The target was a PadR family transcriptional regulator from Chloroflexota, possibly a single domain of the full protein. Its binding site was a largely helical surface, with hydrophobic patches, polar edges and a loop bearing aromatic side chains.

Target sequence: MTGLQQLRRGSTPMLILSVLADGRMYGYQIMRELERRSEGYFTMTAALLYPALHQLEQDGLVESEWEGAPEPKSAAGPGKRRRRYYTITPQGRKRLAHSQAEWQCFLTRLFKTLQGGEPGTQERQL

The starting design was a minibinder of 66 residues in three helices: QSEFERLLSMSPRDFRRAMQRMLRRFIRRLRRRRGGGSRRGRERIRELREGVRLAAEFHSIFNSSQ

Backbone model:
């Protein structure tokens, strides 16, 4: 029970980290890659993505940088478009590996439960 | 063990279908037992549904191939 809740709370950050492990991306690329890998099963919205990226950056698991020169605020008209790229840090890679191990442990327990019920509670077919 | 390994090697779509079949079978077994329709039984079914959903998400992302 506690393990499932912890995995659920960490699922969005871990999914983001897993795609960033393959290379730096800007936010739209992250959303598209998650949808591509899941074959449309999972769709991340901007409303979920950007708060999660902000938190990951605050936690030191991701870093970001702007590509291109900043535009002055007083510049007339629309400036050159800038992309904010996100890169997983070494600490982020360690967190991802730990989360992957937790996922594998969770899946093993889930499989055993669905096949024959939980350990120690066989009579309840739990 | 070989059943579990076979499951892990499936495509994301096949994995989701296999997990849903296993879940439905488990729910049917649970509902046959005394108390399976209780609040505790319904809470357990809800937990397992969420677990299967989460497993499908992680499998699709961690086991994706191009």
């Amino acid at each position: 029970m506690t393990g499932l809740q912890q995995l659920r709370r960490g699922s969005t950050p871990m999914l983001i980290l897993s795609v960033l492990a393959d290379g730096r991306m800007y936010g739209y690329q992250i959303m598209r890659e998650l949808e591509r890998r899941s074959e449309g099963y999972f769709t991340m919205t901007a409303a979920l993505l950007y708060p999660a990226l902000h938190q990951l950056e605050q936690d030191g698991l991701v870093e970001s940088e702007w590509e291109g020169a900043p535009e002055p605020k007083s510049a007339a008209g629309p400036g050159k478009r800038r992309r904010r790229y996100y890169t997983i840090t070494p600490q982020g890679r360690k967190r991802l590996a730990h989360s992957q191990a937790e996922w594998q442990c969770f899946l093993t327990r889930l499989f055993k439960t669905l096949q024959g019920g939980e350990p120690g509670t066989q009579e309840r077919q739990l | 063990q070989s059943e579990f390994e076979r499951l892990l090697s499936m495509s994301p779509r096949d994995f989701r279908r296999a997990m849903q079949r296993m879940l439905r079978r488990f729910i049917r077994r649970l509902r046959r037992r005394r108390g399976g329709g209780s609040r505790r039984g319904r809470e357990r079914i809800r937990e397992l549904r969420e677990g299967v959903r989460l497993a499908a998400e992680f499998h699709s992302i961690f086991n994706s191939s191009q």

All structures and binding effects described here were computed, not measured.

## Mutant 1: L48->M

Binder L48, in helix 3, grazed target L110 and T113. Methionine left predicted binding about level, and the starting design remained the current lead. The new side chain packed against both residues and target L114, but extra contact brought no evident benefit.

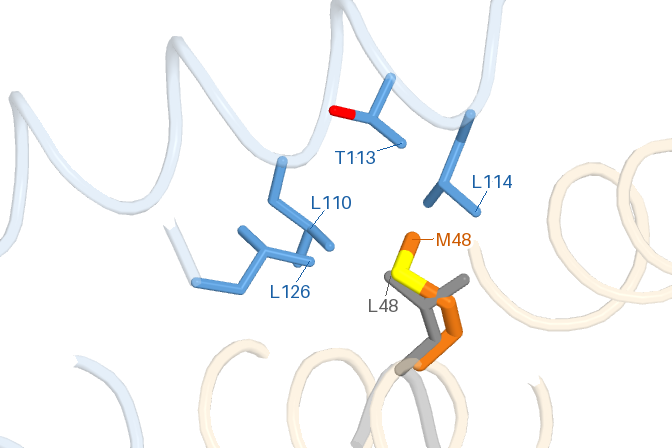
L48->M, with the old side chain gray, the new one orange, and target L110, T113 and L114 blue. Throughout, dashed lines are the polar contacts of just the one model drawn; only those that persist from model to model count as bonds in the text.

## Mutant 2: R33->S

Binder R33 lay in a loop without a steady target partner. The predicted effect was neutral, and the edit was dropped. Serine found no partner either, which probably explained the indifference.

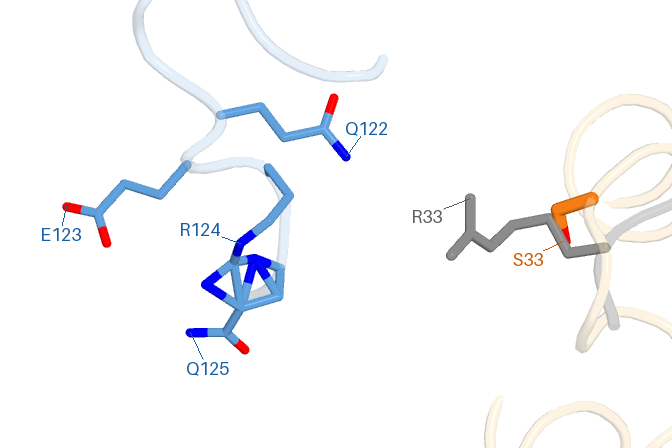
R33->S, shown with target Q122, E123, R124 and Q125.

## Mutant 3: F58->H

In helix 3, binder F58 rested against target S11, M14, L15 and W103. The mutant came out even in the prediction and was set aside. Histidine kept those contacts and hydrogen-bonded to W103, perhaps offsetting the cost of burying a more polar ring.

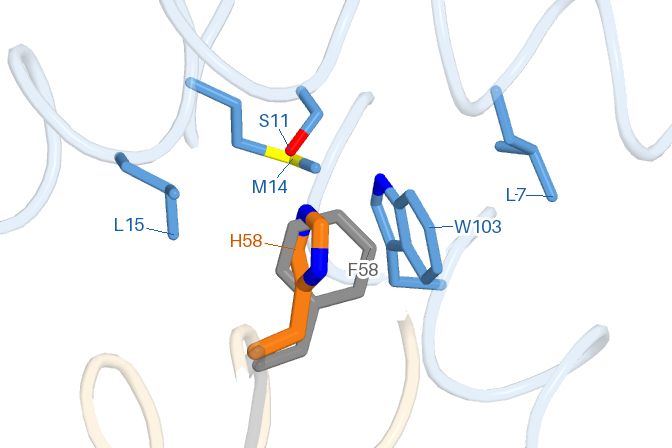
F58->H among target S11, M14, L15 and W103.

## Mutant 4: P12->V/R44->M

Binder P12, in helix 2, touched target E39, while R44, in helix 3, brushed target T113 and L126. Predicted binding hardly moved, so neither edit was kept. Valine made only glancing contacts and methionine no steady ones, suggesting peripheral roles.

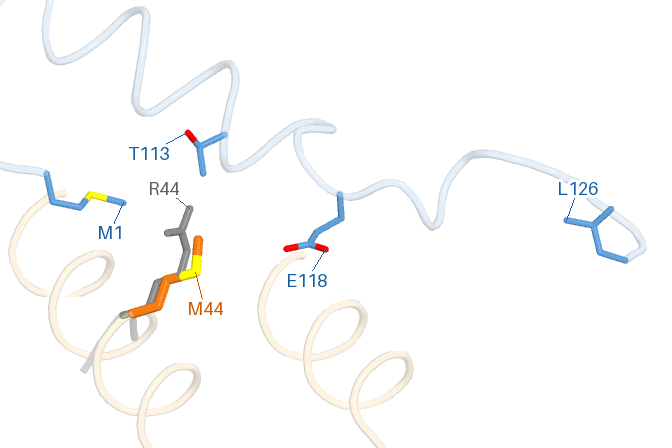
R44->M, shown with target M1, T113, E118 and L126.

## Mutant 5: F62->L

Binder F62, late in helix 3, lay against target M14, S18, L96, Q100 and W103. The modelled interface was about as good with leucine, and the current lead stood. Leucine only skimmed M14, S18 and Q100, so the ring's broad packing appeared dispensable.

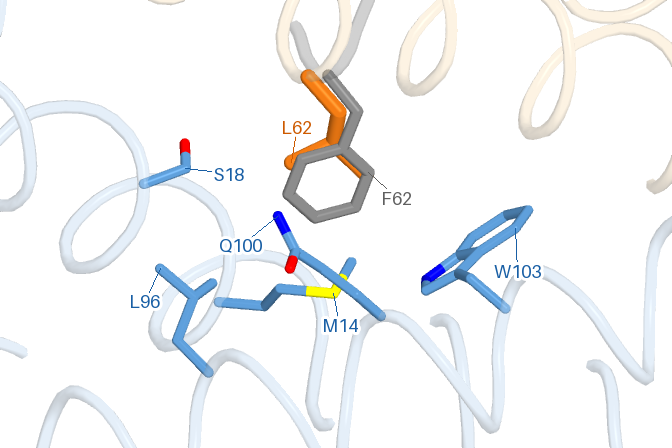
F62->L beside target M14, S18, L96, Q100 and W103.

## Mutant 6: E3->A/F62->Q

This mutant replaced the same ring along with binder E3, which in helix 1 contacted target F111 and hydrogen-bonded to Q115. It was predicted to bind more tightly and became the current lead. Alanine only grazed target F111, and glutamine target Q100. These sparser contacts did not explain the gain, and neither edit could be credited alone.

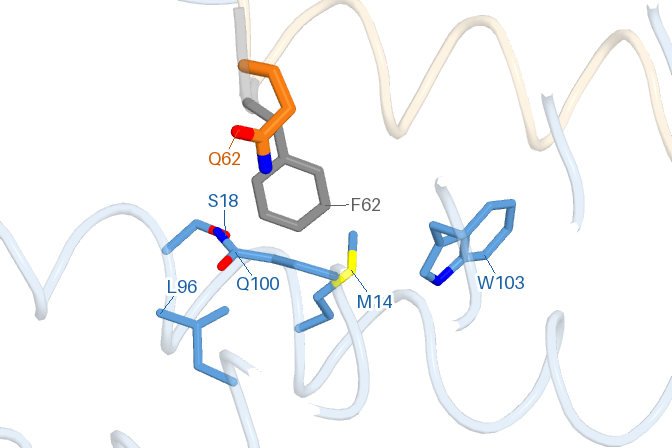
F62->Q beside target M14, S18, Q100 and W103.

## Mutant 7: F4->Y/R33->S

Binder F4, in helix 1, sat on target L107, T108 and F111, and binder R33 now touched target P119. The prediction showed no real change, and both edits were discarded. Serine loosened the loop contact, while tyrosine preserved the ring's packing and added hydrogen bonds to target T108. Such bonds may merely have replaced bonds to water.

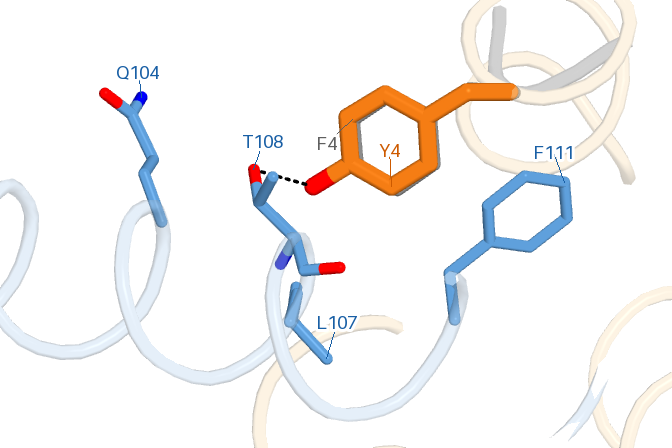
F4->Y against target L107, T108 and F111.

## Mutant 8: S60->E/I61->M

In helix 3, binder S60 met target S38, and binder I61 met target L15, L34 and R37. The predicted effect was strongly negative, and the pair was rejected. Both new residues kept the same partners, although binder P12 lost target E39. Crowding by longer side chains or a poorly accommodated charge was plausible, but the contacts did not settle the cause.

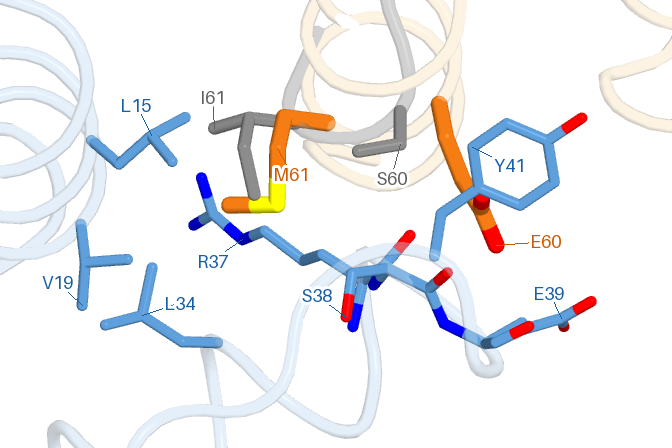
S60->E/I61->M with target L15, L34, R37 and S38.

## Mutant 9: P12->A/M22->F

Within helix 2, binder P12 contacted target S38 and E39, and binder M22 lay across target F111, L114 and Q115. This mutant came out behind in the prediction and was dropped. Alanine had no steady contact, while phenylalanine retained methionine's partners. Either the missing proline or a rigid ring replacing a flexible chain could have been responsible.

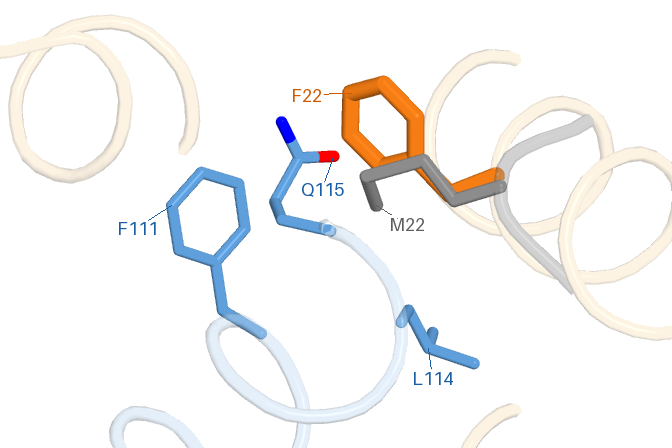
M22->F against target F111, L114 and Q115.

## Mutant 10: L23->D

Binder L23, in helix 2, made only faint contact with target L114. Aspartate was predicted to diminish binding greatly and was not kept. Its target contact was equally faint, so the cause may have lain within the binder, where a charge replacing leucine could disrupt packing between helices.

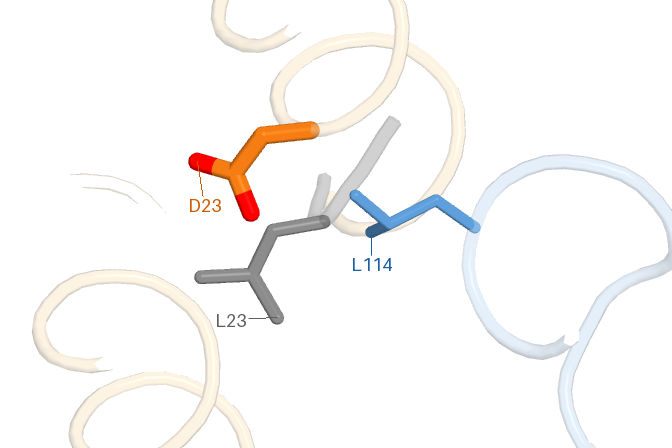
L23->D near target L114.

## Mutant 11: I61->V

Binder I61 leaned on target L15, L34 and R37. With valine, the modelled interface improved, giving a new current lead. V61 packed against target L15 and S18, its backbone hydrogen-bonded to target R37, and binder Q62 gained a hydrogen bond to target Q100. Removing one carbon probably let this end of helix 3 seat more comfortably.

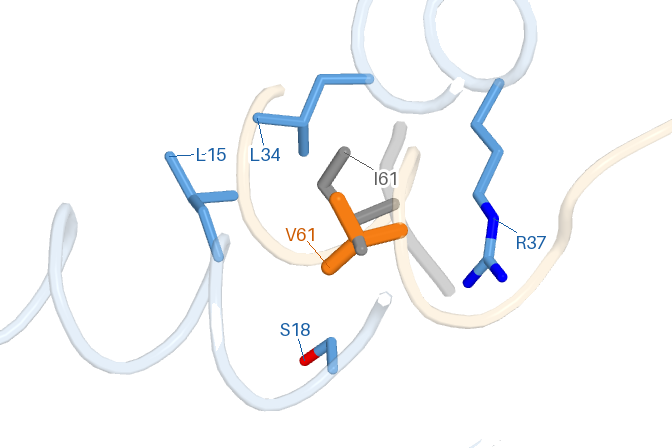
I61->V among target L15, S18, L34 and R37.

## Mutant 12: G51->I/F58->I

Binder G51, in helix 3, scarcely reached target L4, F106 and L110, while binder F58 contacted target M14 and W103. The pair tied with the current lead in the prediction and was not adopted. I51 packed against glycine's neighbors, and I58 against target L7, S11, L15 and W103. Binder V61 lost its backbone hydrogen bond, however, so gains and losses may have cancelled.

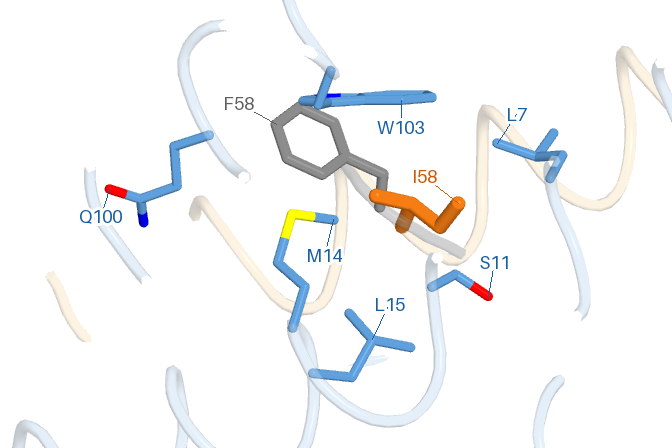
F58->I among target L7, S11, M14, L15 and W103.

## Mutant 13: A3->T/R16->P

Binder A3 brushed target F111, and binder R16, in helix 2, rested on target Y41. The mutant was predicted to bind more weakly, leaving the current lead in place. Threonine packed against F111 and proline still met Y41. Because proline lacks the backbone NH that helices use for hydrogen bonding, it was the likelier culprit, though it was not tested alone.

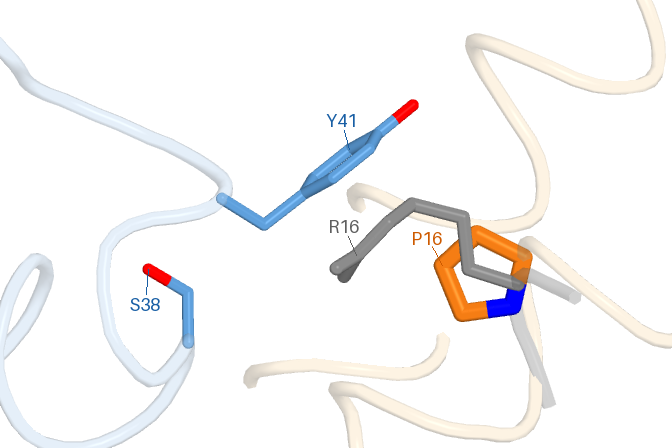
R16->P beside target S38 and Y41.

## Mutant 14: R33->V

In the current lead, binder R33 lightly touched target G120. Valine made no appreciable difference to predicted binding and was left out. It had no steady target contact, again suggesting that this loop position contributed little.

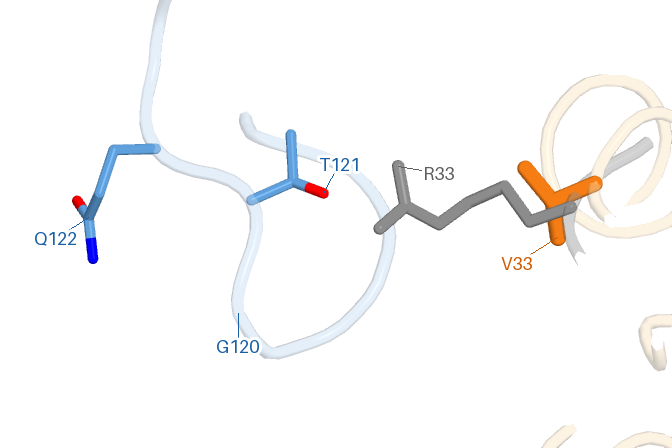
R33->V, shown with target G120, T121 and Q122.

## Mutant 15: F4->L/V61->I

Binder F4 covered target L107, T108 and F111, while binder V61 touched target L15 and S18 and bonded through its backbone to R37. The modelled interface deteriorated, and the edits were rejected. Leucine kept the ring's partners, and isoleucine returned to target L15, L34 and R37 with the hydrogen bond intact. This fitted a preference for a smaller residue at binder position 61, although losing the ring could also have mattered.

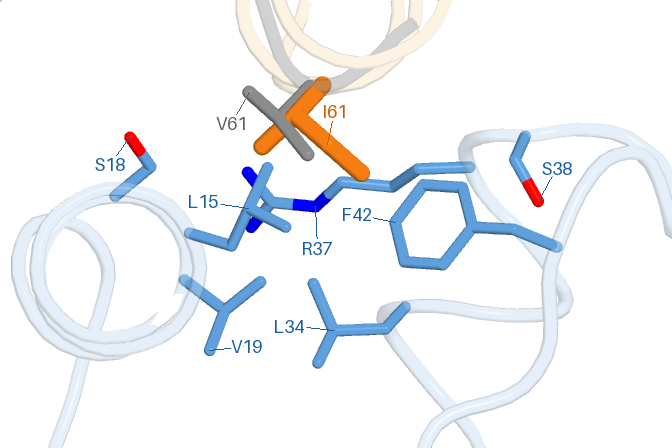
V61->I among target L15, S18, L34 and R37.

## Mutant 16: R29->A/E50->V

Binder R29, in helix 2, skimmed target L114, Q115 and G117. Binder E50, in helix 3, contacted target L4 and formed a salt bridge with target R8. The predicted effect was negligible, and neither edit was retained. Alanine lost contact, while valine touched R8 without pairing charges. The salt bridge may have been worth little, as is common when water competes for the charges.

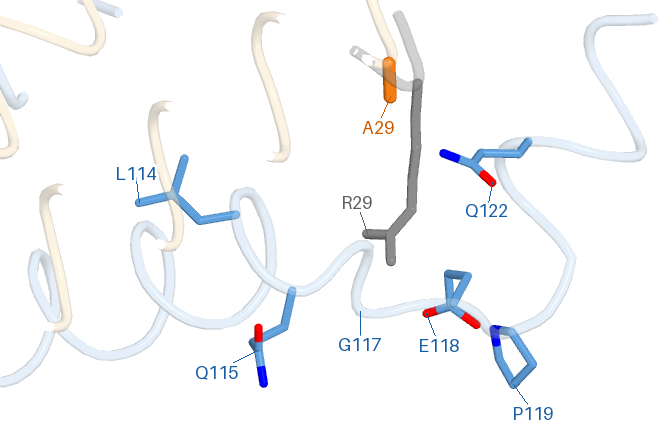
R29->A near target L114, Q115 and G117.

## Mutant 17: E57->I

Binder E57, in helix 3, lay against target F42. Isoleucine was predicted to boost binding and was carried forward. It reached target L15, Y41 and F42, while binder V61 exchanged target S18 for L34. A branched hydrocarbon probably suited this leucine and aromatic patch better than a carboxylate did.

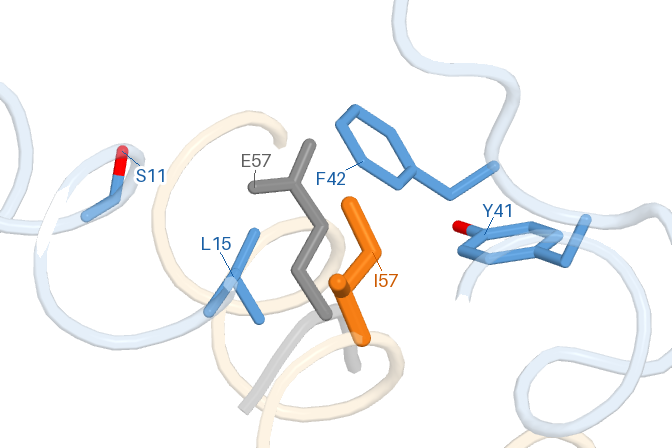
E57->I against target L15, Y41 and F42.

## The resulting design

The best design carried E3->A/E57->I/I61->V/F62->Q and came out far ahead of the start in the prediction, with a confidently modelled interface.

Final sequence: QSAFERLLSMSPRDFRRAMQRMLRRFIRRLRRRRGGGSRRGRERIRELREGVRLAAIFHSVQNSSQ

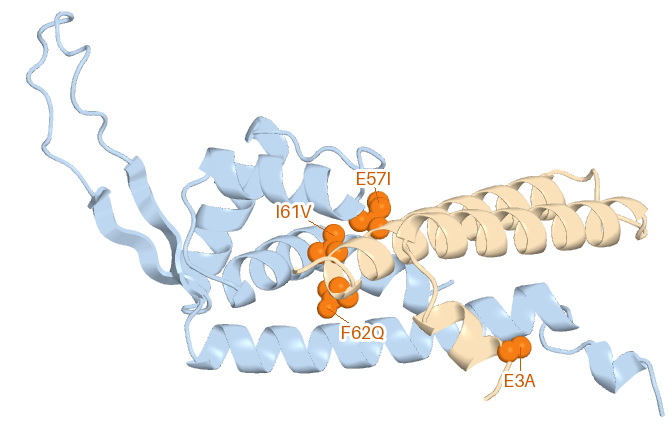
The final complex, with the target pale blue, the binder pale orange, and side chains that differ from the start as orange spheres.

## What the target favored

The predictions favored a broad hydrophobic face. From helices 1 and 2, binder F4, L7, L8, F15, M19, M22 and F26 covered the target helix bearing L107, L110, F111 and L114. Binder R16 lay on target Y41.

On helix 3, the predictions favored a branched hydrophobic residue at binder position 57, facing target L15, Y41 and F42, and compact valine at 61, facing target L15, L34 and R37. Binder position 58, against target W103, accepted phenylalanine or histidine. Position 62 needed no ring, and its glutamine ended up hydrogen-bonded to target S18 and Q100, though it arrived together with E3->A.

The models argued most directly against aspartate at binder position 23. Paired edits also cautioned against longer side chains at 60 and 61, proline at 16, and alanine at 12 combined with phenylalanine at 22. Extra contacts alone did not reliably improve predicted binding, and the gains traceable to single edits appeared to come from matching side-chain size and polarity to the surface around target L15.